Substitutions in a minibinder against an AbiEi antitoxin

The target is an AbiEi antitoxin, a transcriptional regulator of a type IV toxin-antitoxin system from the FCB group of bacteria.

Target sequence: MKKEKFFTTNMVCAESRAEYYATLQKVQEGTLVRVKRGVFAKPDDLANVMVDIEKIIPGGILCMYSAWSYYGLTTQVPQQYDVAIKRGRKVTLPQYPSFSVHNLTDSVLDTGVTCAIISGYEVKIFDIEKSVCDAVKFRNKIGLDVCTEIVKNYLKRKDRNISKLMNYAKTLRVSKILEMYITMGT

Starting binder, 65 residues: QSEAEKALLANLQADLPTVFNGPGMSKKQKKRKLKRIAKFLKKHGVSKKAIRATLKQIRKKYLSQ

The site of interest is mostly helical. It includes target residues R139, L144, T148 and K152 and much of the stretch from K176 to T186, a mixture of charged, polar and hydrophobic side chains. All structures and binding outcomes here are computed, and none has been measured in an experiment.

Each candidate is made from the best design so far, the incumbent, and compared with it. The starting binder is the first incumbent, and it cannot be placed on the target with confidence.

1. Suppose I37T were introduced into the binder's second helix. What would happen to its binding? Prediction: It would probably weaken. Threonine is smaller and more polar than isoleucine, but neither version has a reliable position on the target, so no contact explains the drop. The starting binder remains the incumbent.

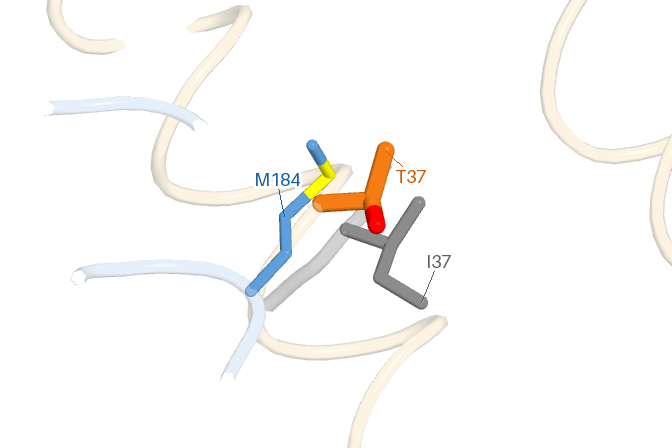
Binder substitution I37T and target M184, with the old side chain in gray, the new one in orange and the target residue in blue. Here and below, any dashes link polar atoms that lie close in one sampled model; the text counts only contacts that most of the models share.

2. Could L8I in the first helix, with R36M and F40M in the second, boost affinity? Prediction: No, they likely reduce it. Flexible methionines replace a positive charge and an aromatic ring, while leucine becomes its beta-branched isomer. The binding geometry stays uncertain, and the candidate is dropped.

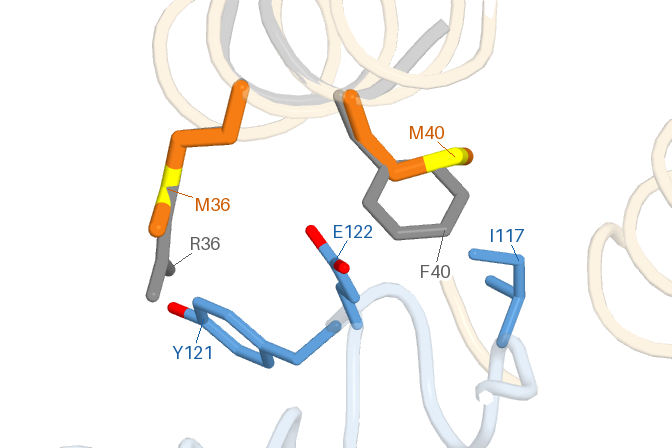
F40M and R36M with target I117, Y121 and E122, the old binder overlaid on the new pose.

3. Is it true that A10G and N11A in the first helix, with K33N in the second, would leave binding unaffected? Prediction: No, binding is expected to drop. Glycine tends to destabilize helices, which may contribute, but it is not tested alone and there is no dependable interface to inspect.

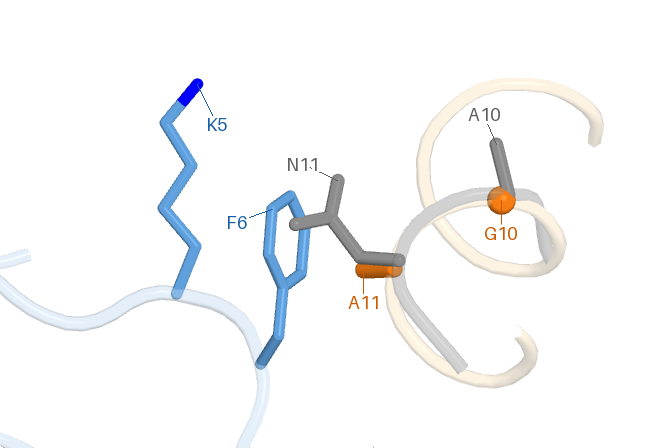
N11A and A10G with target K5 and F6, the old binder overlaid on the new pose.

4. Are A10S and N11H in the first helix, with K43H in the second, likely to strengthen binding? Prediction: No, they probably weaken it. The binder gains a hydroxyl and two imidazole rings and gives up a lysine's charge, yet where it sits remains unresolved. None of these substitutions is kept.

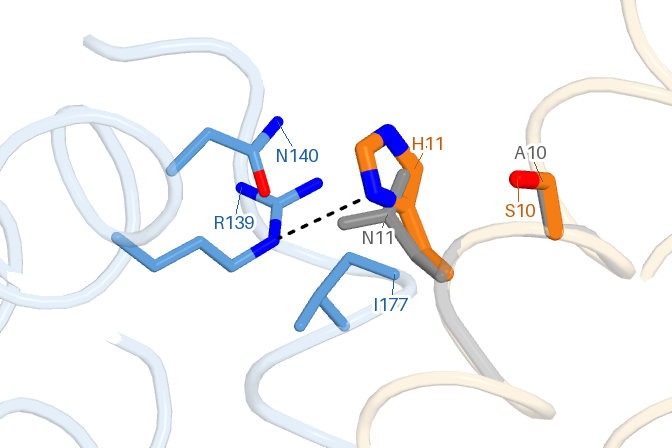
N11H and A10S with target R139, N140 and I177, the old binder overlaid on the new pose.

5. If we make E5D and T18S in the first helix and F40Y in the second, do we lose affinity? Prediction: Yes, modelled affinity falls. The changes are conservative, trimming two side chains and adding a hydroxyl to a ring. Without trustworthy contacts, the cause remains open.

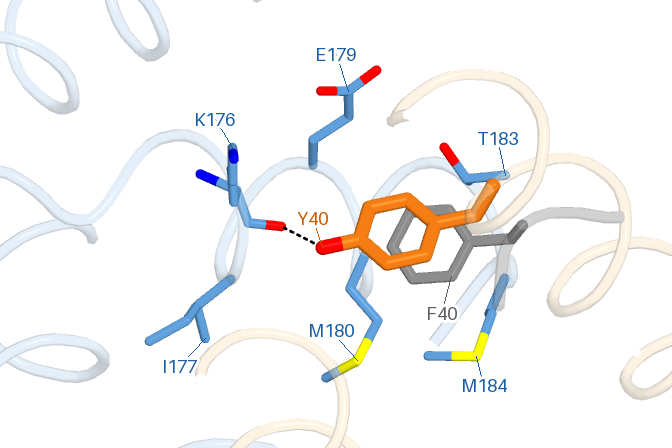
F40Y with target K176, I177, E179, M180, T183 and M184.

6. Does a variant with L12Y in the first helix and F40L and K43V in the second hold onto the target as well as before? Prediction: No, it likely holds on less well. One helix gains an aromatic ring while the other loses a ring and a charge. No convincing docking arrangement emerges, and the incumbent stands.

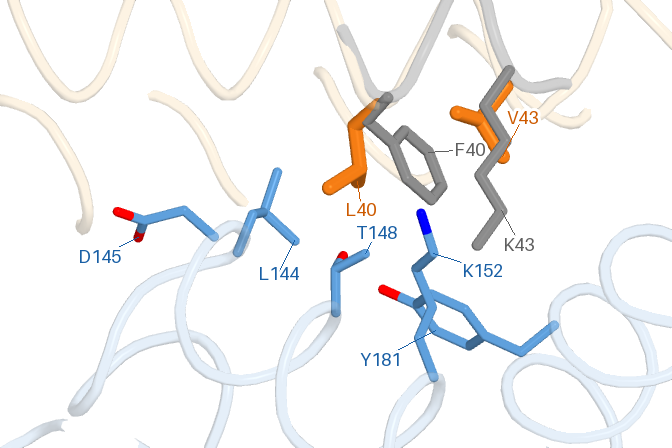
F40L and K43V with target L144, D145, T148, K152 and Y181, the old binder overlaid on the new pose.

7. Suppose N11S were introduced into the first helix, and R36Y and F40S into the second. What would happen to binding? Prediction: It would probably weaken. Every new side chain carries a hydroxyl, but the model is too uncertain to show whether any finds a hydrogen-bond partner.

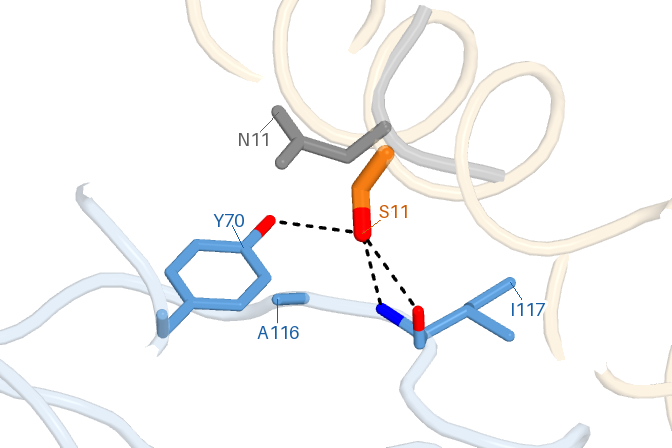
N11S with target Y70, A116 and I117, the old binder overlaid on the new pose.

8. Could K33S alone, in the second helix, boost affinity? Prediction: No, it likely reduces it. Here the decline belongs to a single exchange, a long, positive side chain for a short, neutral one. With the binder's location still in doubt, it cannot be traced to a contact.

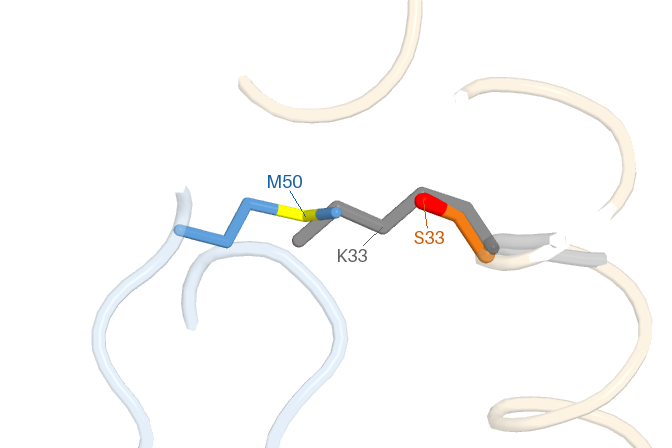
K33S with target M50, the old binder overlaid on the new pose.

9. Is it true that A7S, L12Y and V19M, all in the first helix, would leave binding unaffected? Prediction: No, computed binding drops. L12Y again appears in a weaker candidate, but both times with other substitutions and no settled interface, so it cannot be singled out.

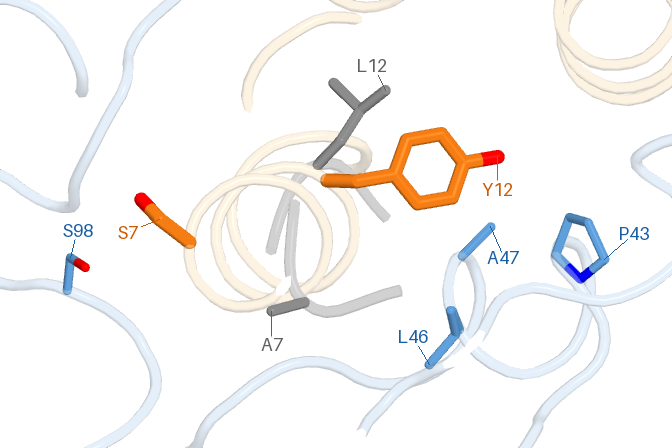
L12Y and A7S with target P43, L46, A47 and S98, the old binder overlaid on the new pose.

10. Is F40N, in the second helix, likely to strengthen binding? Prediction: No, it probably weakens it. Asparagine removes a broad hydrophobic surface and is less suited to a helix. Either could matter, though no reliable contacts support the inference. The starting binder is still the incumbent.

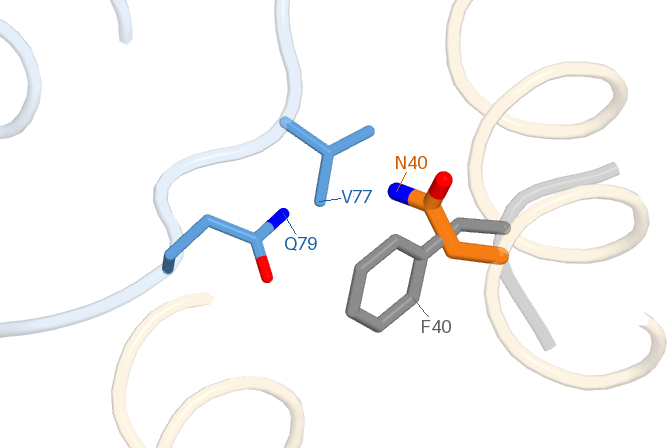
F40N with target V77 and Q79, the old binder overlaid on the new pose.

11. If we make N11E in the first helix, do we lose affinity? Prediction: No, we are expected to gain it. Whereas the N11 binder has no clear placement, this one docks in a defined way. Binder E11 forms a salt bridge with target R139 and rests against target I177 and M180. Its negative charge plausibly anchors the helix as neutral asparagine cannot. The alanine, histidine and serine tried here also lack that charge, although each came with other changes. N11E is carried forward in the new incumbent.

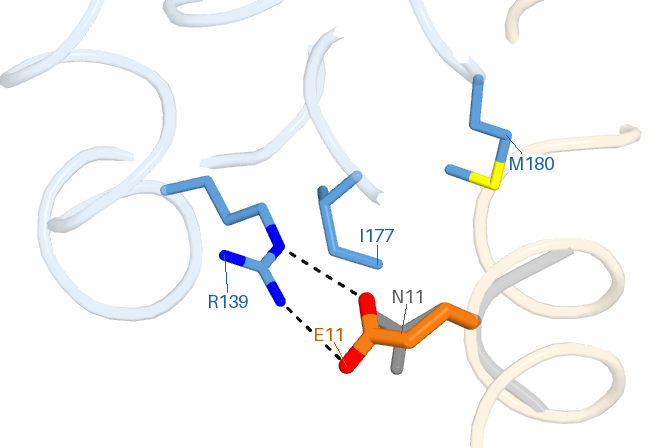
N11E with target R139, I177 and M180, the old binder overlaid on the new pose.

12. Does a variant with T18Q in the first helix and F40Y and H44K in the second still hold on as well? Prediction: No, its modelled hold is far weaker. In the incumbent, binder T18 touches target T148, and binder F40 lies against target E179 and M180. Binder H44 contacts target K176 and E179, hydrogen bonding to the latter. The candidate loses its defined placement altogether. Lysine at position 44 might be repelled by target K176, but no substitution is isolated. The incumbent stays.

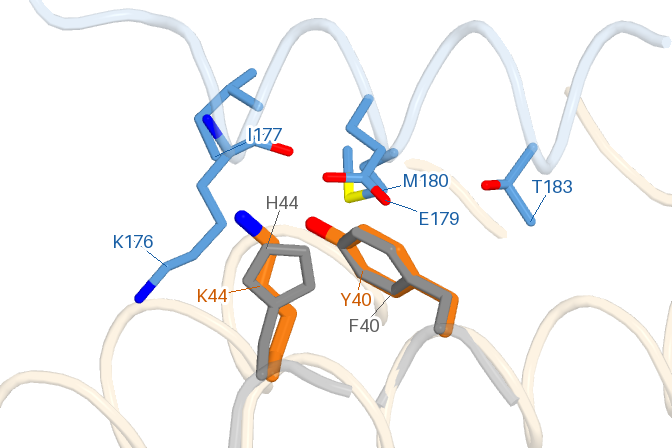
F40Y and H44K with target K176, I177, E179, M180 and T183, the variant overlaid on the earlier design's pose.

13. Suppose R36K were introduced into the second helix. What would happen to binding? Prediction: Probably little change at all. Binder R36 hydrogen bonds to the backbone of target I182, T183 and T186, also bonds to the T186 side chain, and leans on both threonines. Lysine keeps only the backbone bond to target T186. Elsewhere, binder E11 gains packing against target R139, and binder D15 loses its hydrogen bond to target Y181. Arginine's wider network thus seems dispensable, or its loss is offset. With no clear gain, the incumbent keeps R36.

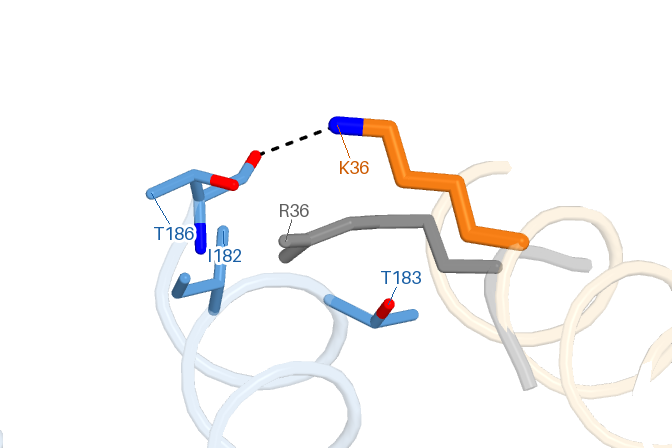
R36K with target I182, T183 and T186.

14. Could D15F, in the first helix, boost affinity? Prediction: Yes, and the computed gain is large. Binder D15 sits against target M180 and Y181 and hydrogen bonds to the tyrosine. Phenylalanine gives up that bond, keeps both neighbors and reaches target M184, which binder F40 now touches too. The likely reason for the gain is that burying a carboxylate on this hydrophobic patch is costly, whereas a nonpolar ring suits it. That apparently outweighs the loss of binder E11's contact with target M180 and binder R36's bond to the backbone of target I182. D15F joins N11E in the incumbent.

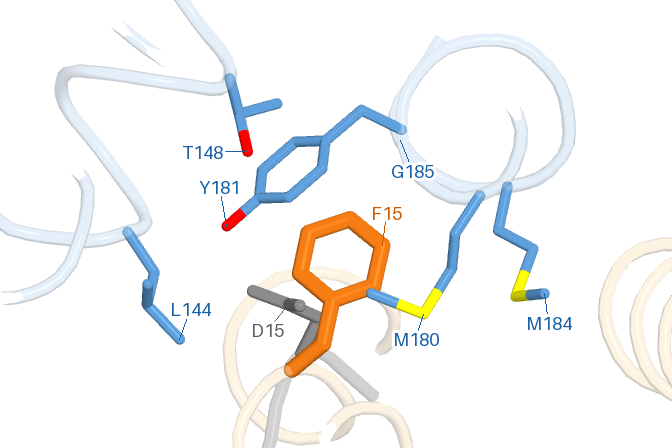
D15F with target L144, T148, M180, Y181, M184 and G185.

15. Is it true that F15L and V19A in the first helix, with F40Y in the second, would leave binding unaffected? Prediction: No, binding is expected to rise. Binder L15 covers target M180, Y181 and M184 as phenylalanine does, and binder A19, like valine, touches target M184. Binder Y40 stays against target E179 and M180, loses touch with M184 and adds a hydrogen bond to the backbone of target K176. Binder L8 gains contact with target M180, and binder E11 shifts its packing from target I177 to R139 and M180. Packing is lost between binder T18 and target T148, and between binder K43 and target E179. Smaller side chains may let the helix settle better, or the new bond may help. The credit cannot be divided, and F40Y also appears in the weaker candidates 5 and 12. All three substitutions are kept.

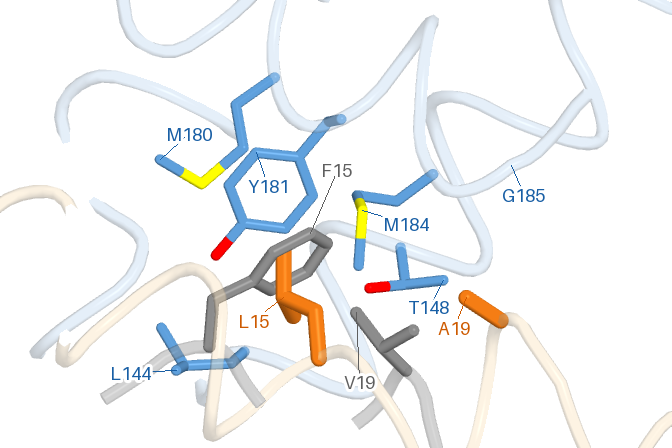
F15L and V19A with target L144, T148, M180, Y181, M184 and G185.

The best design overall carries N11E, D15L, V19A and F40Y. It is predicted to bind far better than the starting binder, through a confidently modelled interface.

Final sequence: QSEAEKALLAELQALLPTAFNGPGMSKKQKKRKLKRIAKYLKKHGVSKKAIRATLKQIRKKYLSQ

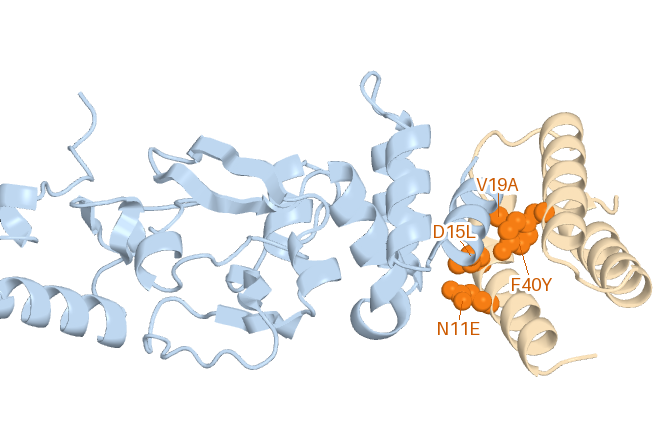
The whole final complex, with the target in pale blue, the binder in pale orange and side chains that differ from the start as orange spheres.

What does this target want from a binder? The predictions favor an acidic side chain at binder position 11, where glutamate pairs with target R139 and, in the final design, hydrogen bonds to target Y181. They also favor a hydrophobic side chain at binder position 15, either phenylalanine or leucine, over target M180, Y181 and M184. These two preferences have the firmest support, since each emerges from a single substitution.

Around that center, binder L8, L12, L16, A19 and I37 provide nonpolar cover for the two target methionines. The second helix adds aromatic Y40 against target E179 and M180, along with a polar rim. Binder K43 forms a salt bridge and binder H44 a hydrogen bond with target E179, binder K33 bonds to the backbone of target M184, and binder R36 bonds to target T186. Lysine at position 36 does about as well where it is tried.

The predictions argue against aspartate at binder position 15, even when it makes a hydrogen bond, and against combining T18Q, F40Y and H44K. More tentatively, because the evidence comes from designs without a settled interface, they favor keeping lysine at binder position 33 and avoiding small polar side chains at positions 37 and 40.